User: The target is a tRNA-binding protein from bacteria, and the binder is an antibody Fv with a heavy chain (H:) and a light chain (L:). Residues are numbered sequentially along each chain shown.
Target sequence: MRVGTVLSADRNPIARKPAFVLKIDLGPSLGVRTSSAQLVARHDVADLVGRQVICVVNFPAKHVAGVRSEVLVLAATPSETEAVVIRPDQVVPNGVRIA
Starting design: VH: QVQLKESGPGLVAPSQSLSITCTVSGFSIAKYPMNWVRQPPEKGLEWLGMINADGDKAYNSALKSRLSITKDNSKSQVFLKMNSLQTDDTARYYCAMSNKKGTIVYWGQGTLVTVSA VL: NIMMTQSPSSLAVSAGEKVTMSCKSSQSLFNDDDDKDDLAWYQQKPGQSPKLLIYWASKRASGVPDRFTGSGSGTDFTLTINSVQTEDLAVYYCHQYYGDGTFGGGTKLEIK

The two are predicted to dock like this:
């Protein structure tokens, strides 16, 4: 798992469940990666852009609703329709590992 | 009983705008995605775009700069606007409902729009 | 933009014969959320609106006769009509709903 910064968040209108397409800077080694994330219930674009998030990077890409989702954004799930992103308490360099 | 009915201008001059209204009954456009599809005479189907339950929109990339899809949930109406019409935009224009799996399941009868000077 | 290519463009058969037609996509239509291919087949009879036949590549829509069979996965898909009836005269379209939807060019079926 690695820390990244959300560069952009856009709604995906063809997703069957409300979702954002995120572009995430994972540092110089991993670069910018795409994630399709069902964060719409608890987050908006202004809240996500510039925020650090934790990404799972060691899984095969998933193909969902016209998007190649390369990384999984970790979230706490208080309900089936709600997800809240997890982040470091302090700003750290993009690409650092989670231990 | 699901019904979809398109209402459009019939004839439009080149360079003008097209406005079509789809009026539906038997389901809620607040719950299901709505699509616009056109078919030129003697030709195949062309998807134009959609508006989902939440009001988010997607458009055919080749036509995106000319298209606007909106809706009014309280009137059960979906609207297509298309700018800068040319003669090759002559077609039958359909509105169509998708189910929650993304498949188009109900079609209107379509309305013919002829673009001619 | 996902390109959809259908073949043949037209064919003619006698009633009772078996028909196959092909649809190929420029990229995989497999959707990891459902573990299904987002591919549908539509029938359009002369003067009518399209009607859904098959979704998820192989699942018959409600009320569609058993003679219609969808198969294939990924980028290669087939519609088969096992015993063509005279009422099957139509143009058949494939449609991807994986991304921003696109239709194939259609296969026109005529009955001799």
Everything said here about binding, structures and outcomes alike, comes from computational prediction, not from measurement. The first candidate changes L:Asp34 to Tyr, in CDR-L1. How does it do?

Reply: It scores level with the starting design, so the start remains the running best. L:Asp34 has no steady contact with the target. L:Tyr34 gains two: its side chain hydrogen-bonds to the backbone of target Ile14, and it packs against target Arg16. The predicted pose also shifts, however, so the new contacts come with a different overall placement, and they bring no net gain.

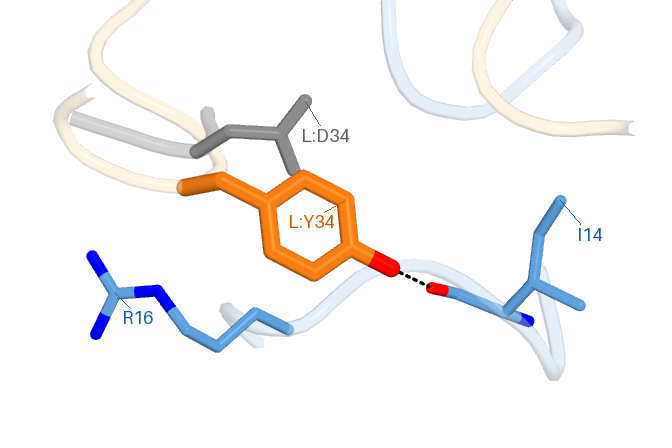
Close-up of L:Asp34 to Tyr near target Ile14 and Arg16, with the old side chain in gray, the new one in orange and the target's residues in blue. In every panel, a dashed line is a polar contact in that particular model; some don't hold up in repeat predictions, and the text doesn't count them.

User: Next, still from the starting design, L:Tyr98 in CDR-L3 becomes Arg. What happens?

Reply: This candidate ranks worse, and the change is not kept. L:Tyr98 packs on target His63, Val64 and Gly66, its side chain hydrogen-bonds to the backbone of Val64, and its own backbone pairs with that of Gly66. With Arg there, the prediction no longer settles on a reliable placement, so no new contacts can be read. A likely reason is the loss of the aromatic ring, which a flexible, charged chain doesn't replace.

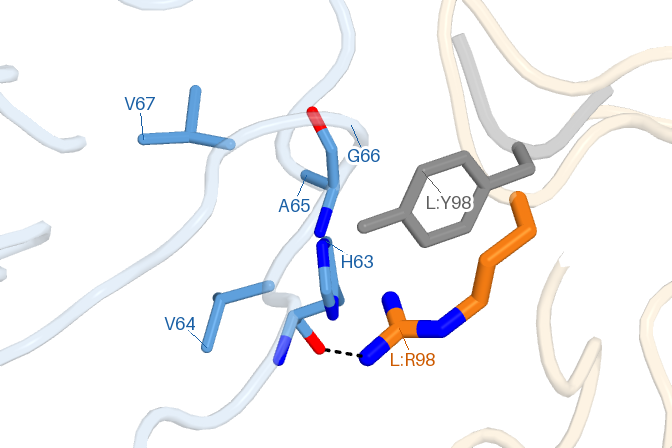
Close-up of L:Tyr98 to Arg, with target His63, Val64, Ala65, Gly66 and Val67 drawn.

User: Now L:Gly101 to Ser, near the end of CDR-L3, again on the starting design.

Reply: It comes out ahead in the prediction and becomes the running best. Neither Gly nor Ser at 101 steadily touches the target, so any benefit must be indirect. Elsewhere, L:Asp32 now packs on target His63 and L:Asp34 forms a salt bridge with target Arg16, while the hydrogen bond from the backbone of L:Tyr97 to Arg16 disappears. Those contacts change alongside the score, but they don't show how Ser101 would cause it.

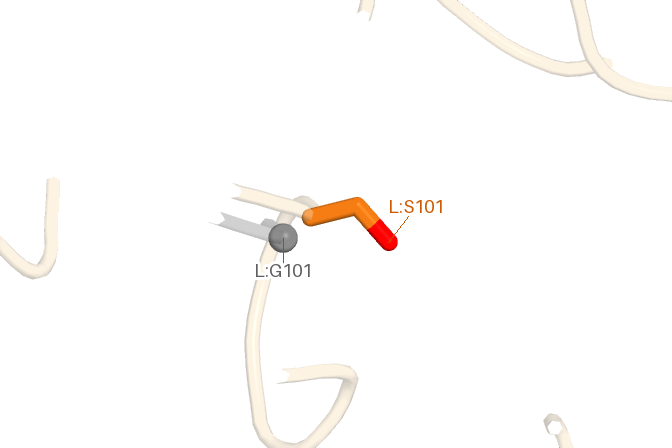
Close-up of L:Gly101 to Ser, with no target residue close enough to be drawn.

User: With Ser101 in place, L:Asp33 in CDR-L1 is changed to Glu. It keeps the charge and adds length. Does that matter?

Reply: It does: this candidate outperforms the running best in silico and takes its place. L:Asp33 only packs on target Val64. L:Glu33 still does so, and also packs on target Arg16 and hydrogen-bonds through its side chain to Arg16's backbone. The extra length plausibly lets the acid reach further across the site. In the same model, H:Met50 gains packing on target Ile14 and L:Tyr98 on target Ala65.

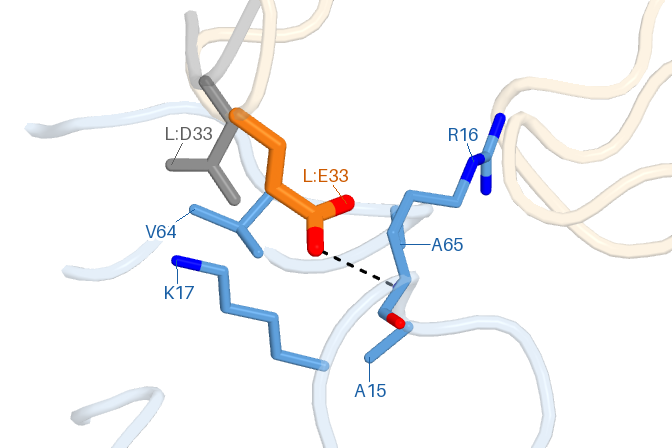
Close-up of L:Asp33 to Glu, with target Ala15, Arg16, Lys17, Val64 and Ala65 drawn.

User: Back to position 34, now alongside Glu33 and Ser101. L:Asp34 becomes Leu.

Reply: That scores far below the running best, so Asp34 stays. In this background L:Asp34 makes only slight contact with target Arg16. L:Leu34 packs on target Val64, a reasonable match of two greasy side chains, yet the prediction drops sharply. One plausible reason is that Leu offers nothing polar in a spot beside a charged Arg.

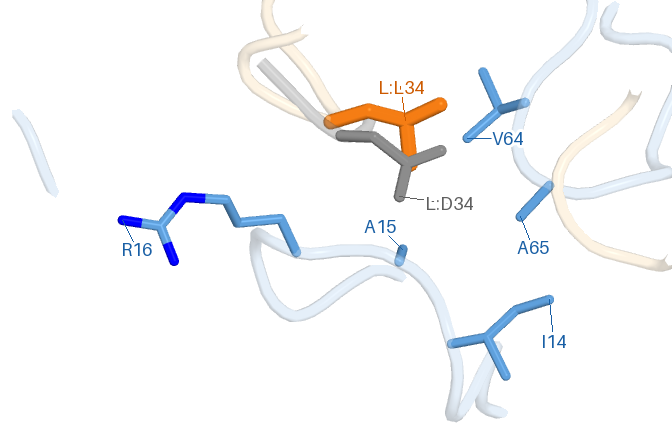
Close-up of L:Asp34 to Leu, with target Ile14, Ala15, Arg16, Val64 and Ala65 drawn.

User: What about L:Gly99 to His, in CDR-L3?

Reply: No real difference by the score, and the running best is unchanged. L:Gly99 lightly brushes target Ile14 and Gly66; L:His99 packs on Gly66. Several neighbors gain contacts too: L:Glu33 packs on target Ala15 and its side chain reaches the backbone of Lys17, while the side chain of L:Tyr98 hydrogen-bonds to the backbone of Gly66. More listed contacts, then, don't guarantee a better prediction.

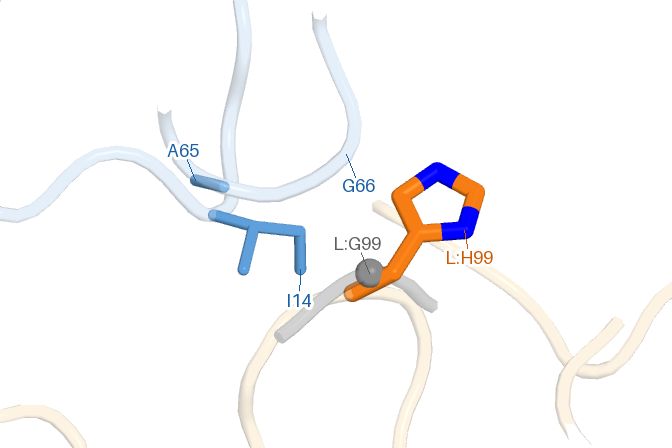
Close-up of L:Gly99 to His, with target Ile14, Ala65 and Gly66 drawn.

User: L:Asp34 to Tyr comes up again, this time on the running best with Glu33 and Ser101. Same result as before?

Reply: No, here it ranks better and is carried forward. L:Asp34 hardly meets target Arg16, whereas L:Tyr34 packs on both Arg16 and Lys17. L:Glu33 also gains: packing on target Ala15, a salt bridge with Arg16 and a hydrogen bond from its own backbone to Lys17. An aromatic ring can lie well against long, positively charged side chains, which may be part of the reason. The background differs from the first attempt by two changes, Glu33 and Ser101, so neither can be named as what makes Tyr34 succeed.

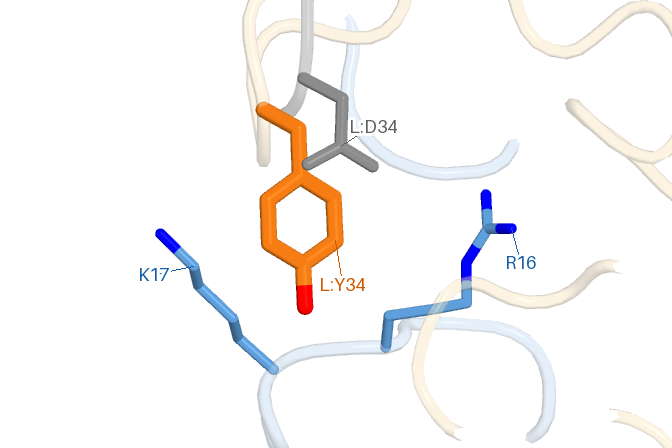
Close-up of L:Asp34 to Tyr in the Glu33 and Ser101 background, with target Arg16 and Lys17 drawn.

User: The next candidate tests the neighbor: L:Glu33 to Thr.

Reply: It is inferior by the score, and by a wide margin, so Glu33 stays. L:Glu33 packs on target Ala15, Arg16 and Val64, bonds to the backbones of Arg16 and Lys17, and has its salt bridge to Arg16. L:Thr33 keeps only faint contact with Arg16, His63 and Val64, and H:Met50 loses its packing on Ile14. Thr is shorter and uncharged, so it can't form that salt bridge, which fits the drop.

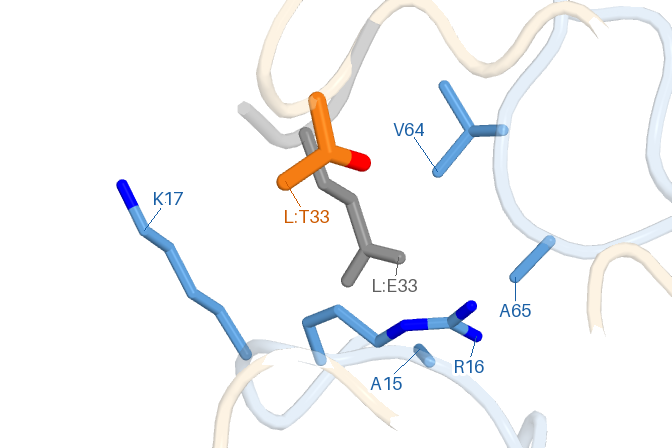
Close-up of L:Glu33 to Thr, with target Ala15, Arg16, Lys17, Val64 and Ala65 drawn.

User: Over to the heavy chain: H:Lys100 in CDR-H3 becomes Ile.

Reply: This one falls far behind in the prediction, and Lys100 is retained. H:Lys100 makes only marginal contact with target Arg16, while H:Ile100 packs on target Ile14. That looks like a gain, but the whole pose changes with it. The local contacts don't explain the large loss.

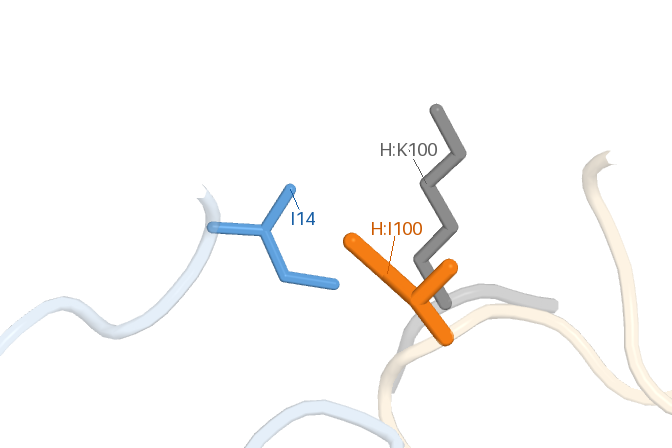
Close-up of H:Lys100 to Ile, with target Ile14 drawn.

User: And H:Met50 to Ala, in CDR-H2?

Reply: It ranks much worse, so the running best keeps Met50. H:Met50 packs on target Pro13 and Ile14. With Ala, the model gives no dependable placement, so its contacts can't be compared. Ala is much smaller, and the lost greasy surface is a likely cause.

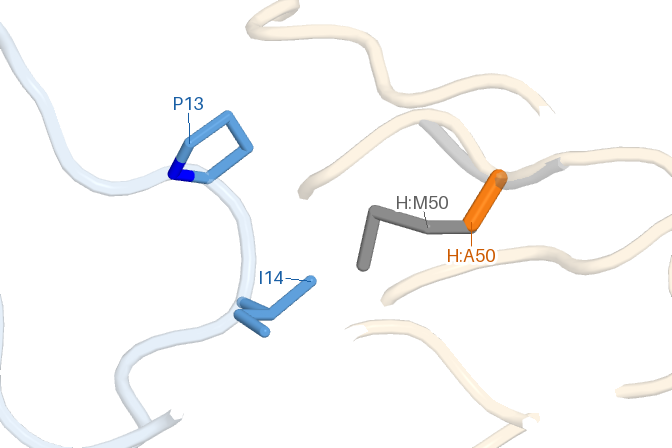
Close-up of H:Met50 to Ala, with target Pro13 and Ile14 drawn.

User: Then L:Tyr97 to Thr, in CDR-L3.

Reply: Far below the running best by the score; Tyr97 remains. The one listed contact of L:Tyr97 is a hydrogen bond from its backbone to target Arg16. Any residue has a backbone, so Thr could in principle make that bond, but the predicted placement is no longer reliable. The side chain evidently matters to the prediction, though the contacts don't say how.

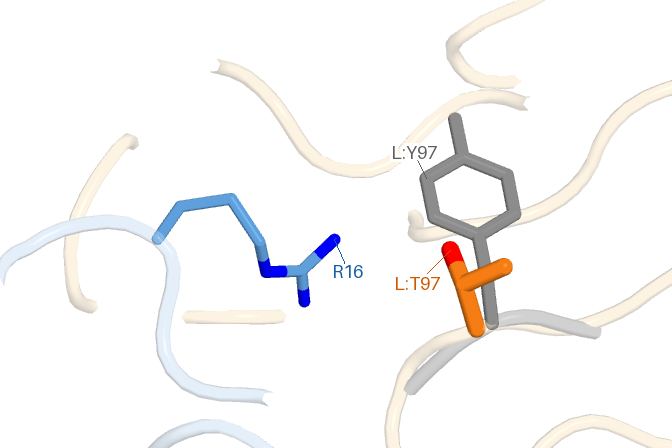
Close-up of L:Tyr97 to Thr, with target Arg16 drawn.

User: L:Gly99 returns, now changed to Glu.

Reply: It scores about even, so the running best stands. Gly and Glu alike only graze target Ile14 and Gly66. H:Ala58 gains packing on Ile14, with no visible benefit to the score. The added negative charge finds no partner in the listed contacts.

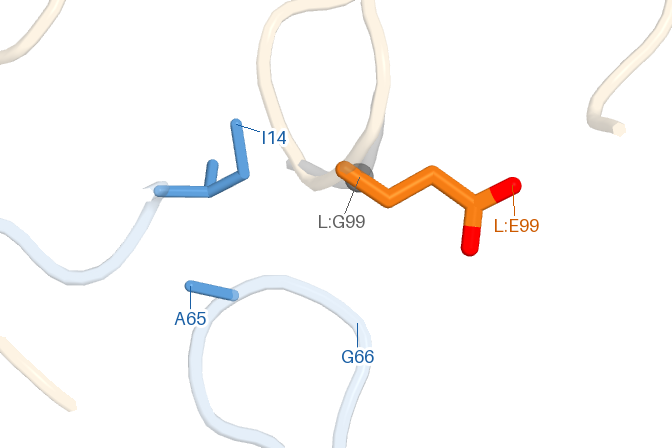
Close-up of L:Gly99 to Glu, with target Ile14, Ala65 and Gly66 drawn.

User: Could something polar without a ring serve at position 34? The candidate is L:Tyr34 to Gln.

Reply: It underperforms badly in silico, and Tyr34 is kept. L:Tyr34 packs on target Arg16 and Lys17. L:Gln34 instead has a hydrogen bond from its backbone to Arg16, in a different pose. Losing the aromatic surface is a reasonable explanation, although the shift in pose blurs it.

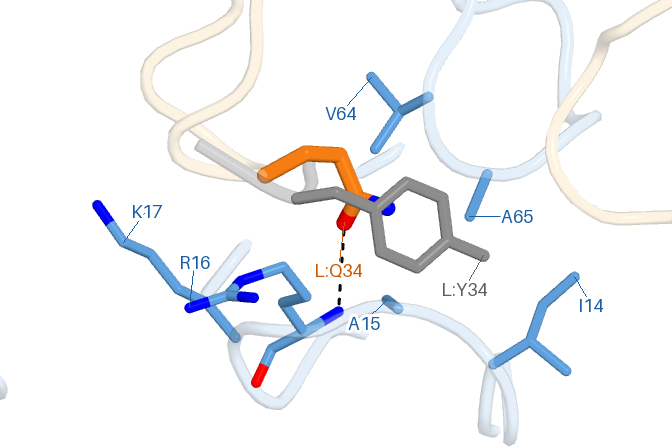
Close-up of L:Tyr34 to Gln, with target Ile14, Ala15, Arg16, Lys17, Val64 and Ala65 drawn.

User: L:Asp32 to Asn, in CDR-L1, removes a charge and little else. What does the prediction say?

Reply: It is superior by the score and becomes the running best. The contacts are the same before and after: packing on target Lys62, a backbone-to-backbone hydrogen bond with His63, and a side-chain hydrogen bond to His63's backbone. Asn is close to Asp in size and still polar, which fits the preserved contacts. They don't explain the improvement.

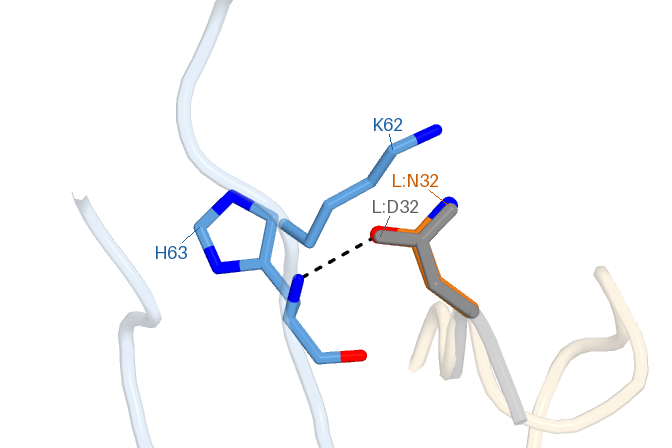
Close-up of L:Asp32 to Asn, with target Lys62 and His63 drawn.

User: On that new background, L:Gly99 becomes Leu.

Reply: This candidate ranks worse, and Gly99 stays. Leu, like Gly, barely reaches target Ile14 and Gly66. H:Ala58 gains packing on Ile14, and the side chain of L:Tyr98 gains a hydrogen bond to the backbone of Gly66. Nothing in these contacts accounts for the decline.

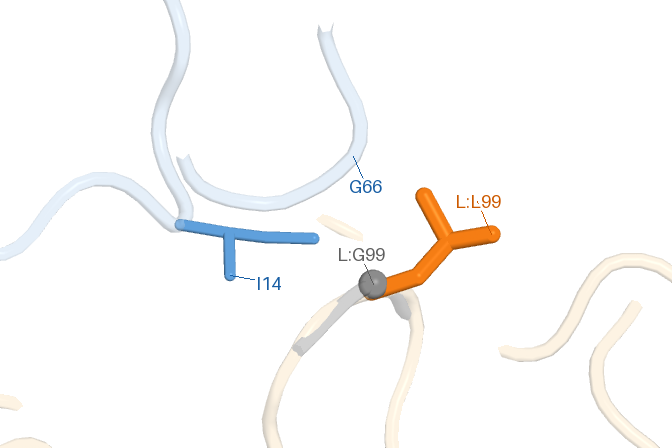
Close-up of L:Gly99 to Leu, with target Ile14 and Gly66 drawn.

User: And L:Asn32 to Ser?

Reply: It comes out far behind, so Asn32 is retained. The contacts of L:Asn32 with target Lys62 and His63 vanish; L:Ser32 has only a hydrogen bond from its backbone to target Lys17. H:Lys101 also loses its backbone hydrogen bond to Arg16. Ser is polar but shorter, so it may not span the same distance.

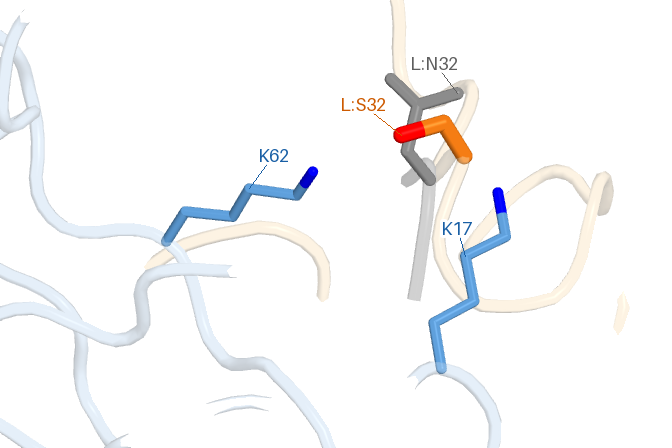
Close-up of L:Asn32 to Ser, with target Lys17 and Lys62 drawn.

User: Which design is the overall best, then?

Reply: The one carrying four light-chain changes: Asp32 to Asn, Asp33 to Glu, Asp34 to Tyr and Gly101 to Ser. It scores far above the start, and its interface is predicted with confidence.
Final design: VH: QVQLKESGPGLVAPSQSLSITCTVSGFSIAKYPMNWVRQPPEKGLEWLGMINADGDKAYNSALKSRLSITKDNSKSQVFLKMNSLQTDDTARYYCAMSNKKGTIVYWGQGTLVTVSA VL: NIMMTQSPSSLAVSAGEKVTMSCKSSQSLFNNEYDKDDLAWYQQKPGQSPKLLIYWASKRASGVPDRFTGSGSGTDFTLTINSVQTEDLAVYYCHQYYGDSTFGGGTKLEIK

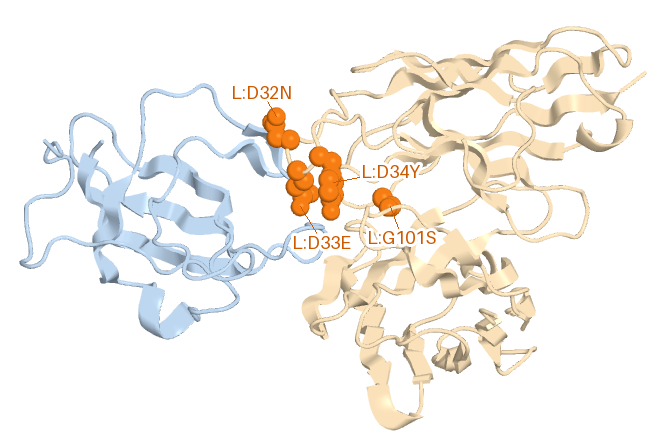
The whole final complex, with the target in pale blue, the binder in pale orange and the side chains that differ from the start as orange spheres.

User: What does this target want from a binder?

Reply: The predictions favor a light chain that grips the target's loop from Ile14 to Lys17 and the neighboring stretch from Lys62 to Gly66. At L:33 they favor a long acid: Glu outscores Asp, and Thr falls far behind. At L:34 they favor Tyr once Glu33 and Ser101 are present; in the starting design it gains nothing, and Leu and Gln both do badly. At L:32, a side chain of Asn's size and polarity does best, with Asp behind it and Ser far behind.

L:Tyr98 and L:Tyr97 are best left as Tyr, given the losses with Arg and Thr respectively. H:Met50 supplies greasy contact with Pro13 and Ile14 that Ala can't match. H:Lys100 is also worth keeping, though only Ile was tried there and the reason is unclear. L:Gly99 tolerates His or Glu without gain, while Leu is worse. Ser at L:101 helps without touching the target.

Other contacts look sensible but are untested: H:Asp54 and H:Asp56 form salt bridges with target Arg11, L:Asp38 does so with Arg16, and the side chain of H:Asn52 hydrogen-bonds to the backbone of Pro13. Acids facing these arginines suit their charge.

What to avoid, by these predictions, is shortening the side chains that reach the target, or trading Tyr34's ring for a merely greasy or merely polar group. Nor should a new contact be taken as proof of improvement: Ile100 and Leu34 each gain one and still score far worse.